Designing a nanobody against a C_GCAxxG_C_C family protein

A binder to this site had to cover nonpolar side chains on exposed loops while accommodating the acidic and basic residues around them. Burying a greasy surface is generally favorable, but burying a charge or a backbone polar group is costly unless it finds a partner. The target was a C_GCAxxG_C_C family protein from Paludibacteraceae, and the binder was a nanobody. Every structure and binding outcome described here was computed, and none was measured.

Target sequence: MSRKKSEEYFHVLPENLNCAQALLKGFQKEFTISDAEIEEFRAWGGGRAEGGICGALFAAERLLRQAGKPSIESEFIAATGHRNCPDIKESAFPCPHCVRIADELVEKKL

Starting nanobody: QVQLQQSGGGLVQAGGSLRLSCAASGRTSSILTTGWFRQAPGKEREFVGGITLGFDILTYADSVRGRFTISRDDAKATVYLQMNSLKPEDTAVYYCATVVPRPLRGGYDTEDIWGQGTQVTVSS

The two are predicted to dock like this:
């Protein structure tokens, strides 16, 4: 059975996970991520990570670094047009797609 | 500035069906997800089911899975809860809620906007 993808957790009720949390949740088994760690990442969604970086990208880079794998930043920017979470109030690129792309790129590097 | 208007509740015999509506107005393009909750007298509010508006991800509480179906009509900015095979224990006030972005310094968080509630009563 295939892994439930990160976009399938993004703002899905009742948990209402943000993009950073959803990225971690999608790889929870693969990285043995605790529920407490996922809750801590509430602080890093919505463009709140350093420099306004996309929360999905932020979480993805954290997991890749942990696994000793190359960054996906260049590929992410090529696919979405942005390194930083688009201003959600003004975004032309849908946030669910950012989560999907980050998930796909992490999976390719594993 | 999203507002929700609910409709569709009422009294029904066990085994019957009802459809609830949750119509959104205002900045409806900002809605991230819509969910249904219910609260029976003397009990805590519980999640019933929800749908995300990006990829239409559907989630249902175990107690309603197979009996309740969520759908939406984008043209009307309306989410529906189709309730079939109703049981007396489904009796509750049903609320819809939407998750919308709330601006913060350097980003955003979310807030919930709630409908007014609709009584559903299932008689045995």
């Amino acid at each position: 059975m295939s892994r439930k993808k990160s976009e399938e957790y993004f703002h899905v009720l009742p948990e209402n996970l943000n993009c950073a949390q959803a990225l971690l949740k999608g790889f929870q088994k693969e990285f043995t991520i605790s529920d407490a760690e996922i809750e801590e990442f509430r602080a890093w969604g919505g463009g709140r990570a350093e420099g306004g970086i996309c929360g999905a990208l932020f979480a993805a880079e954290r997991l890749l670094r942990q696994a000793g794998k190359p960054s996906i930043e260049s590929e992410f920017i090529a696919a979405t047009g942005h390194r930083n979470c688009p201003d959600i109030k003004e975004s032309a690129f849908p946030c669910p797609h950012c989560v999907r792309i980050a998930d796909e790129l992490v999976e390719k590097k594993l | 500035q999203v507002q929700l208007q609910q409709s569709g509740g009422g009294l029904v015999q066990a085994g019957g069906s009802l459809r609830l509506s949750c119509a959104a107005s205002g900045r409806t393009s900002s809605i991230l997800t819509t969910g249904w909750f219910r609260q029976a007298p003397g009990k805590e509010r519980e999640f019933v089911g929800g749908i995300t508006l990006g990829f239409d991800i559907l989630t249902y509480a175990d107690s309603v899975r197979g009996r309740f179906t969520i759908s939406r009509d984008d043209a009307k900015a309306t989410v529906y809860l189709q309730m079939n095979s109703l049981k007396p224990e489904d009796t509750a006030v049903y609320y819809c809620a939407t998750v919308v972005p709330r601006p913060l310094r350097g980003g955003y968080d979310t807030e919930d906007i709630w409908g007014q509630g609709t009584q559903v009563t299932v008689s045995s």

Residues are numbered sequentially along each chain, without an antibody numbering scheme. In the starting model, binder L32 and T33 of CDR1 lay against target H11 and L13, and framework residues F37 and F47 also covered L13. In CDR2, T52 met target V12, I57 met E8 and V12, and F55 rested on E7, P96, H97 and R100. In CDR3, V99 and T110 contacted target N16, Y108 made a backbone hydrogen bond with G46, and D109 formed a salt bridge with R48.

Each mutant carried changes to the nanobody and was compared with the parent, the best design up to that point.

G54D+T59L was predicted to weaken binding. In CDR2, the new aspartate pressed against target P96, which glycine had only grazed, while leucine, like the threonine before it, stayed at the fringe of V12 and L13. A carboxylate beside a proline ring may lose water without gaining a partner, though the two changes were not separated.

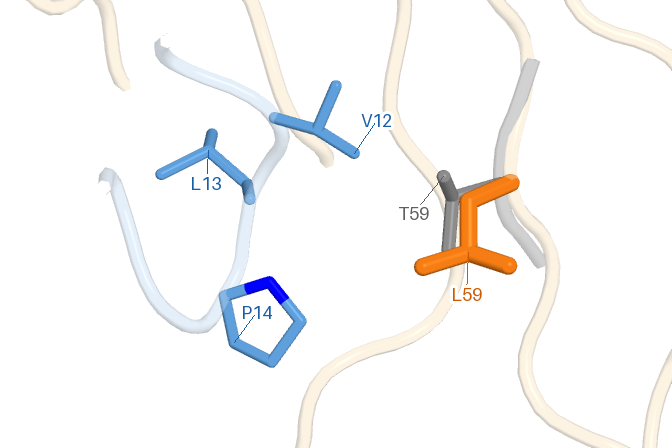
T59L beside target V12, L13 and P14, with the old side chain gray, the new one orange and target residues blue. Dashes in these pictures mark polar contacts in a single prediction; the text follows the consensus of the predictions, so the two can differ.

L32D+T59V+D109Y weakened predicted binding sharply, and the complex could not be modelled reliably. The changes put a charge where leucine had covered target H11, removed a peripheral hydroxyl, and gave up the salt bridge to R48. Either change in charge could have been costly.

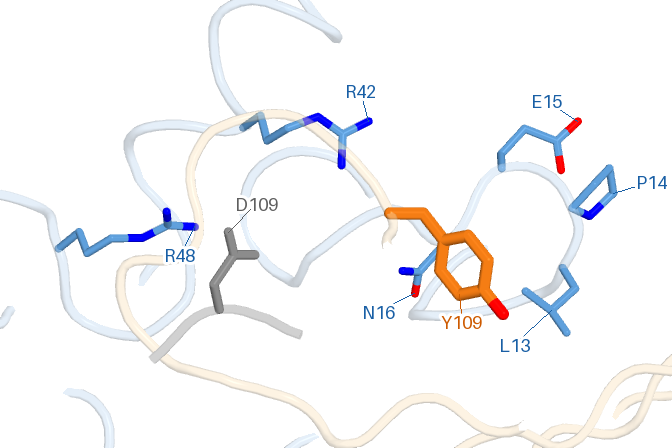
D109Y, laid onto the parent's pose, with target L13, P14, N16 and R48.

For L32V+I57T, the prediction was weaker binding. Valine still lay on target H11 and also met P94, but threonine made no lasting contact where isoleucine had covered E8 and V12. That lost packing was a plausible cause in this background.

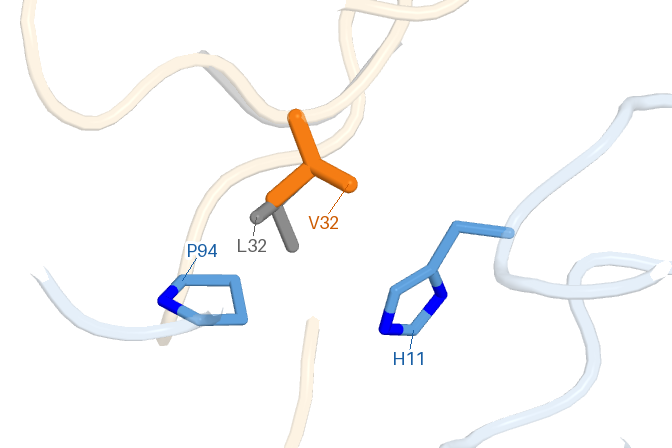
L32V with target H11 and P94.

L32Y+T33L was expected to weaken binding greatly. Both changes enlarged CDR1 residues that already sat against target H11 and L13, and no dependable pose emerged. Crowding may have been responsible, as may the loss of the threonine hydroxyl.

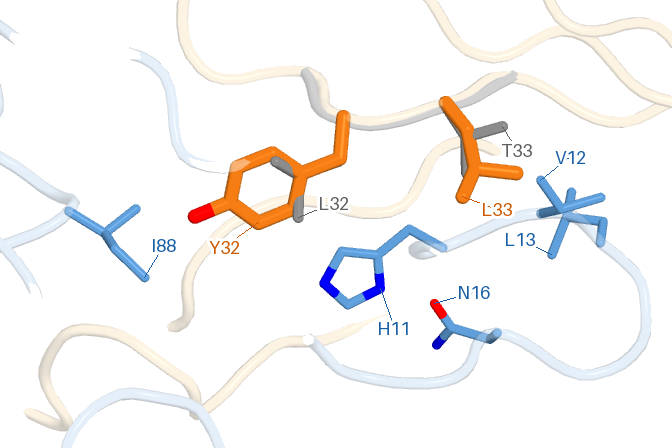
L32Y+T33L, laid onto the parent's pose, near target H11, V12 and L13.

F55R+T59I+Y108V also gave much weaker predicted binding, with no settled placement on the target. Besides altering the peripheral position 59, it removed the ring spanning target P96 and its neighbors and the ring lying on G46 and I88. Arginine would also have brought a positive charge toward target R100.

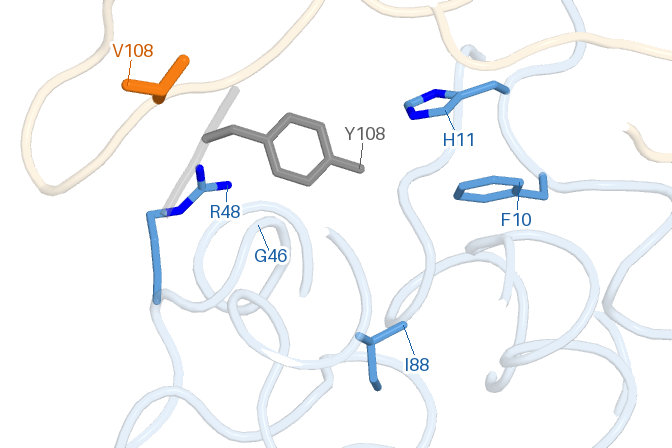
Y108V with target F10, H11, G46, R48 and I88.

With T33H+L104D+G107T, computed binding weakened severely. Histidine replaced the small threonine against target L13, while the two CDR3 changes altered residues that had only brushed R48, G46 and G47. An acid near R48 might have seemed attractive, but the pose was too uncertain to show whether they paired.

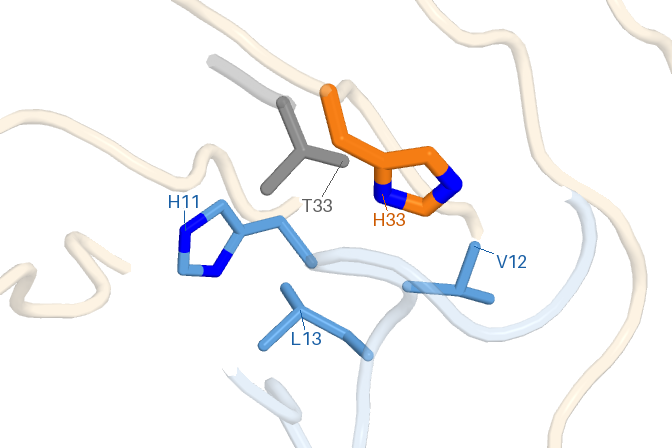
T33H with target H11, V12 and L13.

P103T+Y108F+T110N was predicted to weaken binding. Position 103 stayed clear of the target, and phenylalanine kept the backbone hydrogen bond to G46, which needs no tyrosine hydroxyl. Asparagine, however, lost the hydrogen bond that T110 had made to target N16. This was the most visible cost, and it suggested that one polar side chain could not simply stand in for another.

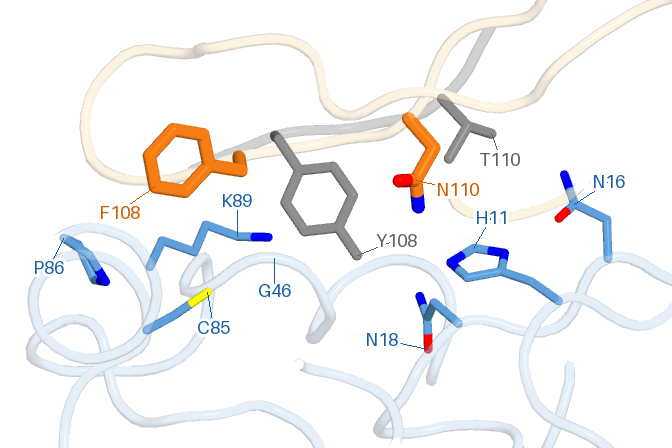
Y108F+T110N with target H11, N16, N18, G46, P86 and K89.

A large loss of binding was predicted for T33V+P101T+T110L, which had no trustworthy pose. It removed hydroxyls beside target L13 and N16, and replaced a CDR3 proline that made no stable contact. Valine is nearly the shape of threonine, so size alone seemed a poor explanation at position 33.

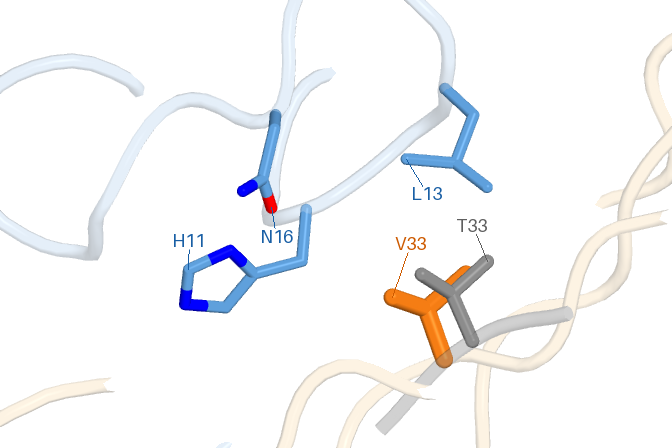
T33V with target H11, L13 and N16.

G35A+G107L was computed to weaken binding drastically, again leaving the pose unresolved. One glycine had been at the edge of target L13 and the other near G46 and G47. Glycine can matter despite making little contact, because it leaves room and permits unusual backbone angles.

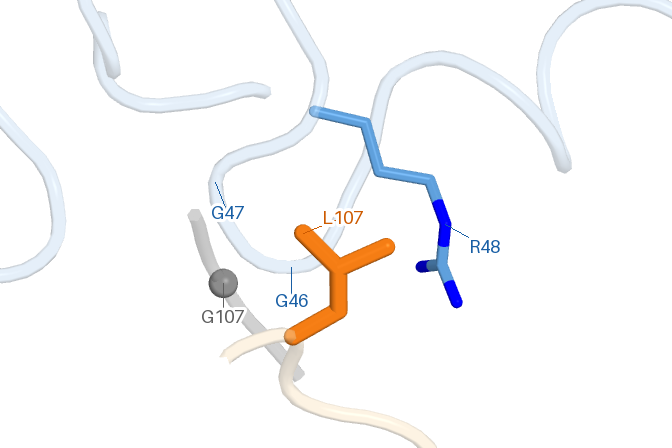
G107L with target G46, G47 and R48.

F55L+G107L left predicted binding about unchanged. L55 kept only target E7 from the patch that phenylalanine had covered, while L107 packed against R48, and binder T33 gained a hydrogen bond to the backbone of H11. Gains and losses may have cancelled, and the parent was retained. Since leucine could be accommodated at 107, G35A became the likelier problem in the preceding mutant.

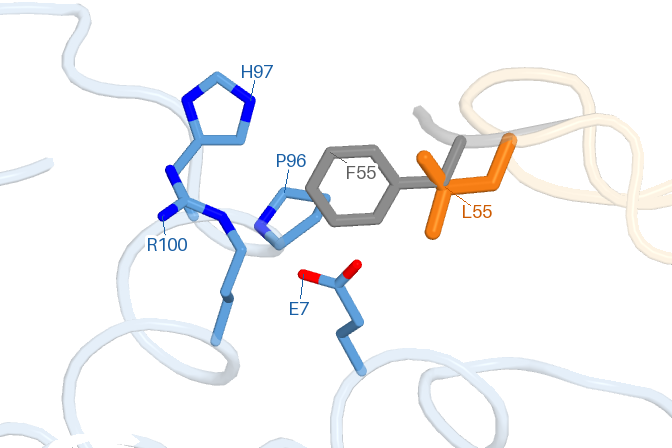
F55L with target E7, P96, H97 and R100.

L32I+T33A+T110P was predicted to weaken binding markedly, and no reliable complex was found. Isoleucine was a modest alteration beside target H11, but the other changes removed the hydroxyls near L13 and N16. Proline could also have distorted CDR3.

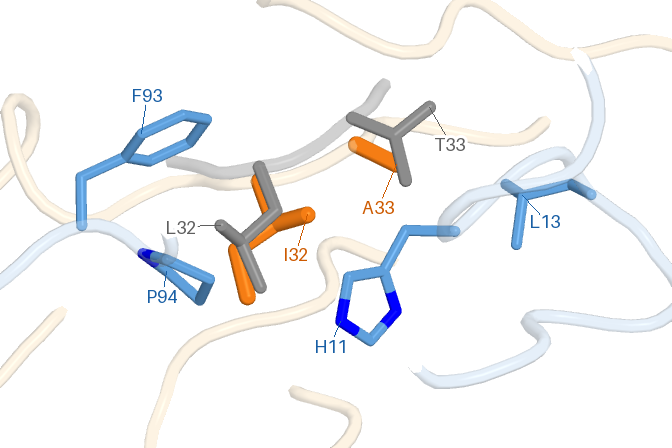
L32I+T33A with target H11, L13, F93 and P94.

L32V+P103R was predicted to strengthen binding and became the parent. Valine kept the contact with target H11, and arginine, like proline, had no steady partner. Elsewhere, binder T33 hydrogen-bonded to the H11 backbone and Y108 packed against target K89. The loops may have settled more favorably, but the altered residues' own contacts did not explain the gain. The result also pointed toward I57T as the liability in the earlier L32V mutant.

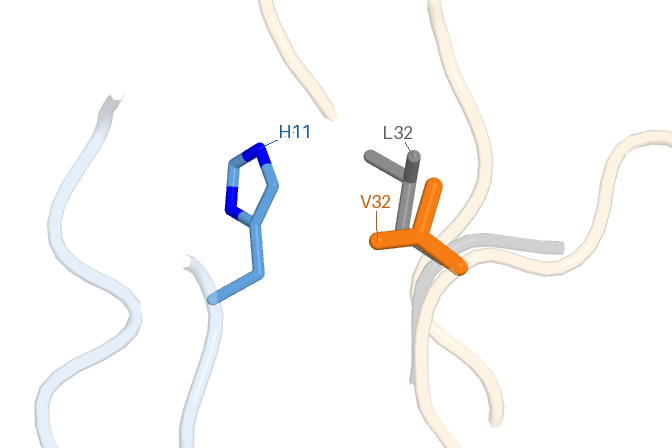
L32V with target H11.

Against this parent, T33S+F55E+Y108H weakened predicted binding. Serine preserved the contacts with target H11 and L13, and histidine still held G46 and K89, although the backbone hydrogen bond to R48 disappeared and binder F37 left L13. Glutamate at 55 lost most of the ring's packing and sat close to target E7, making repulsion between the acids a likely contributor.

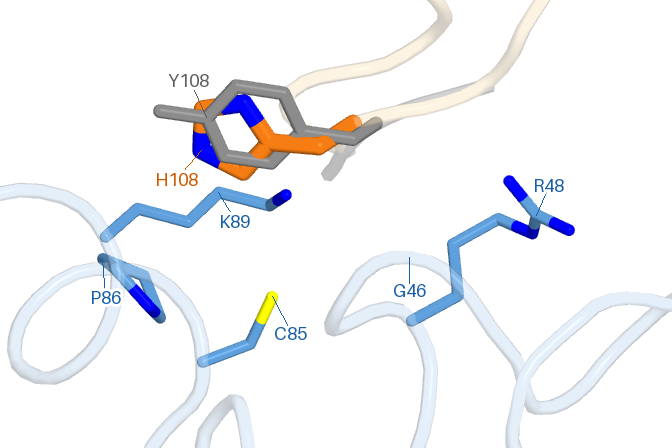
Y108H with target G46, R48, C85, P86 and K89.

Predicted binding became far weaker with L104W+T110L, whose position on the target was uncertain. Tryptophan added bulk near target R48, and leucine could not reproduce the hydrogen bond to N16. Every replacement of T110 had accompanied a loss, though always alongside other changes.

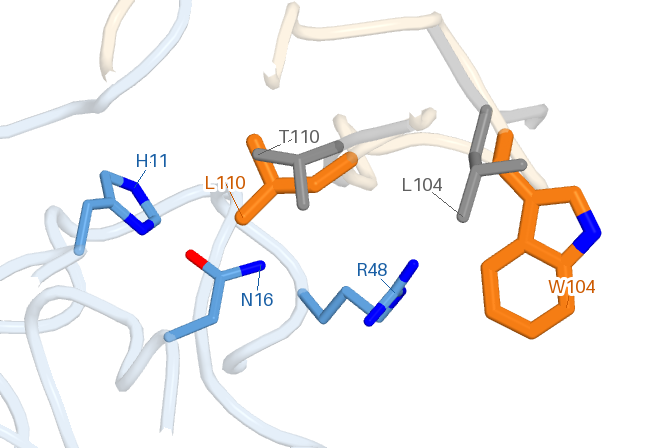
L104W+T110L with target H11, N16 and R48.

Y108N+D109Y was likewise predicted to weaken binding greatly. Asparagine kept the backbone bonds to target G46 and R48 and added a hydrogen bond to the P86 backbone. Tyrosine packed on R48, which D109 only grazed in this parent, and binder R103 gained a salt bridge to target D87, while F55 left H97. These contacts did not account for so large a loss, although removing the ring at 108 or the acid near R48 may have mattered.

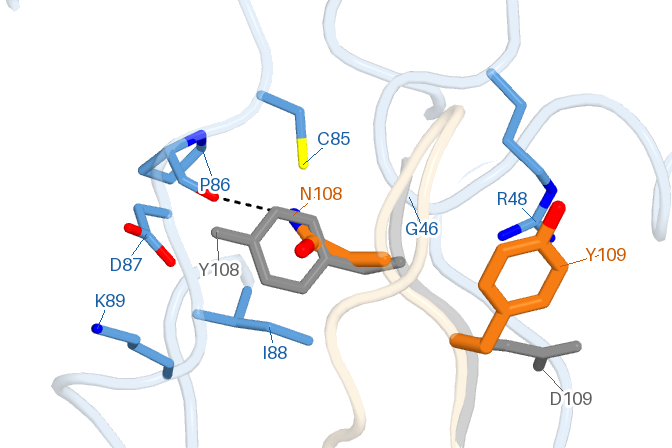
Y108N+D109Y with target G46, R48, P86, D87, I88 and K89.

T52Q+L104S strengthened predicted binding, and both changes were carried forward. Glutamine kept the packing on target V12 and reached far enough to hydrogen-bond with the backbone of E7 and F10. Serine turned a glancing approach to R48 into a hydrogen bond. Binder Y108 and T110 also gained packing on C85 and H11, respectively. Both new side chains supplied partners for exposed polar groups, so either or both could have helped.

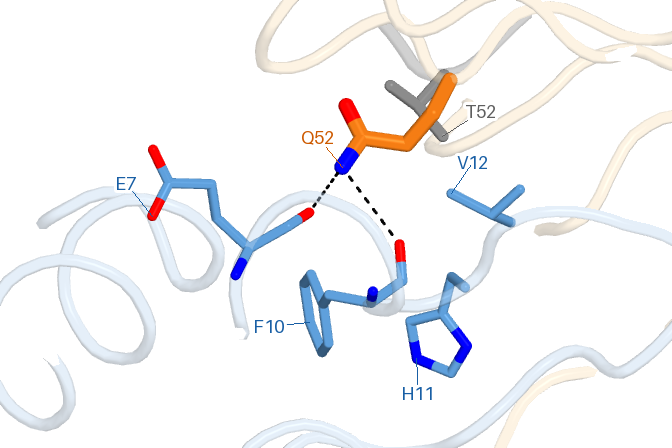
T52Q with target E7, F10, H11 and V12.

G54Y+I57T+D112Y was expected to strengthen binding further and replaced the parent. Y54 lay against target P94 and P96, and Y112 packed on L13, where the aspartate had only skirted N16. Aromatic faces suit proline rings and leucine side chains, which probably outweighed the loss of hydrogen bonds to E7 and R48 and of packing on H97. T57 now kept contact with E8 and V12, so its behavior appeared to depend on its neighbors.

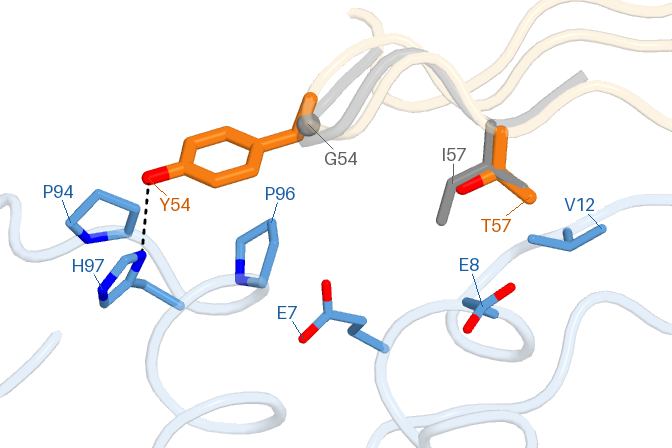
G54Y+I57T with target E7, E8, V12, P94, P96 and H97.

V99A+Y112W brought a steep weakening of predicted binding. Alanine gave up the packing of valine on target L13 and N16. Tryptophan touched both, but binder F37 lost L13, Y54 lost P94 and T57 lost E8, despite new contacts from CDR2 to F10 and H11. The larger ring apparently could not make up for the smaller neighbor, and may have shifted the binder.

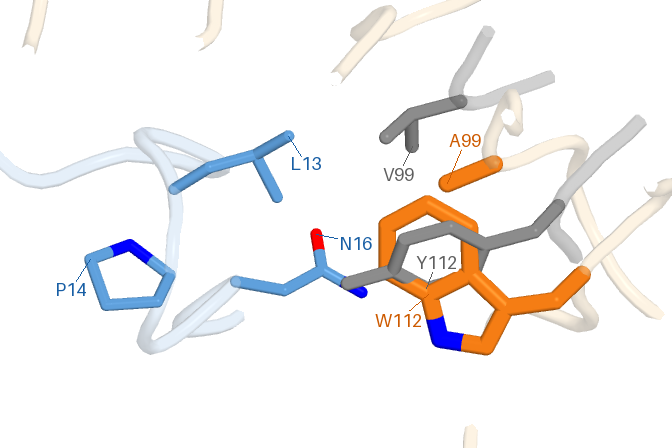
V99A+Y112W with target L13, P14 and N16.

G35Y+Y112F was predicted to weaken binding heavily, and no credible pose remained. Phenylalanine removed only a hydroxyl from the ring on target L13, whereas tyrosine at 35 added a whole ring beside that same leucine. Together with the G35A mutant, this suggested that there was little room at position 35.

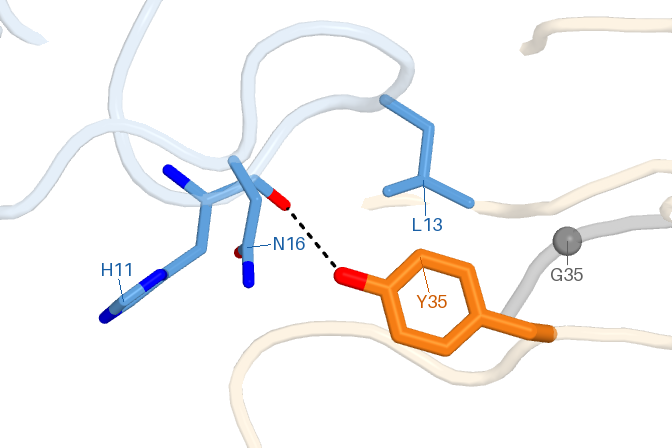
G35Y with target H11, L13 and N16.

The best design overall therefore carried L32V+T52Q+G54Y+I57T+P103R+L104S+D112Y. It was predicted to bind far more strongly than the starting nanobody, and its interface was modelled with confidence.

Final nanobody: QVQLQQSGGGLVQAGGSLRLSCAASGRTSSIVTTGWFRQAPGKEREFVGGIQLYFDTLTYADSVRGRFTISRDDAKATVYLQMNSLKPEDTAVYYCATVVPRRSRGGYDTEYIWGQGTQVTVSS

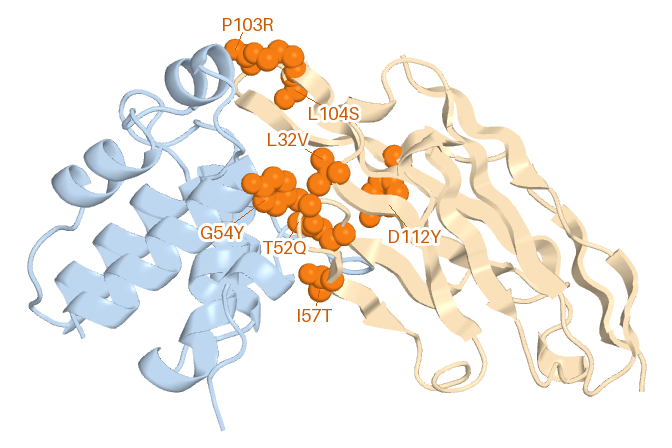
The final complex, with the target pale blue, the binder pale orange and side chains that differ from the start as orange spheres.

Taken together, the predictions favored enclosing target L13 with binder T33, F37, F47, V99 and Y112, while keeping glycine at 35. They favored a compact nonpolar residue at 32 against target H11, and aromatic rings at 54 and 55 over the patch around P94 and P96, although leucine at 55 was tolerated in one combination. Tyrosine at 108 covered target G46, C85, P86 and K89 while its backbone bonded to G46.

Around this packing, the predictions favored well-placed polar partners: a small hydroxyl-bearing residue at 33 for the target H11 backbone, glutamine at 52 for the F10 backbone, threonine at 110 for N16, and serine at 104 with aspartate at 109 for R48. They disfavored mutants with charges at 32, 54 or 55, added bulk at 33 or 35, a smaller residue at 99, or no hydroxyl at 110. Because the changes always came in groups, these preferences remain inferences about each position.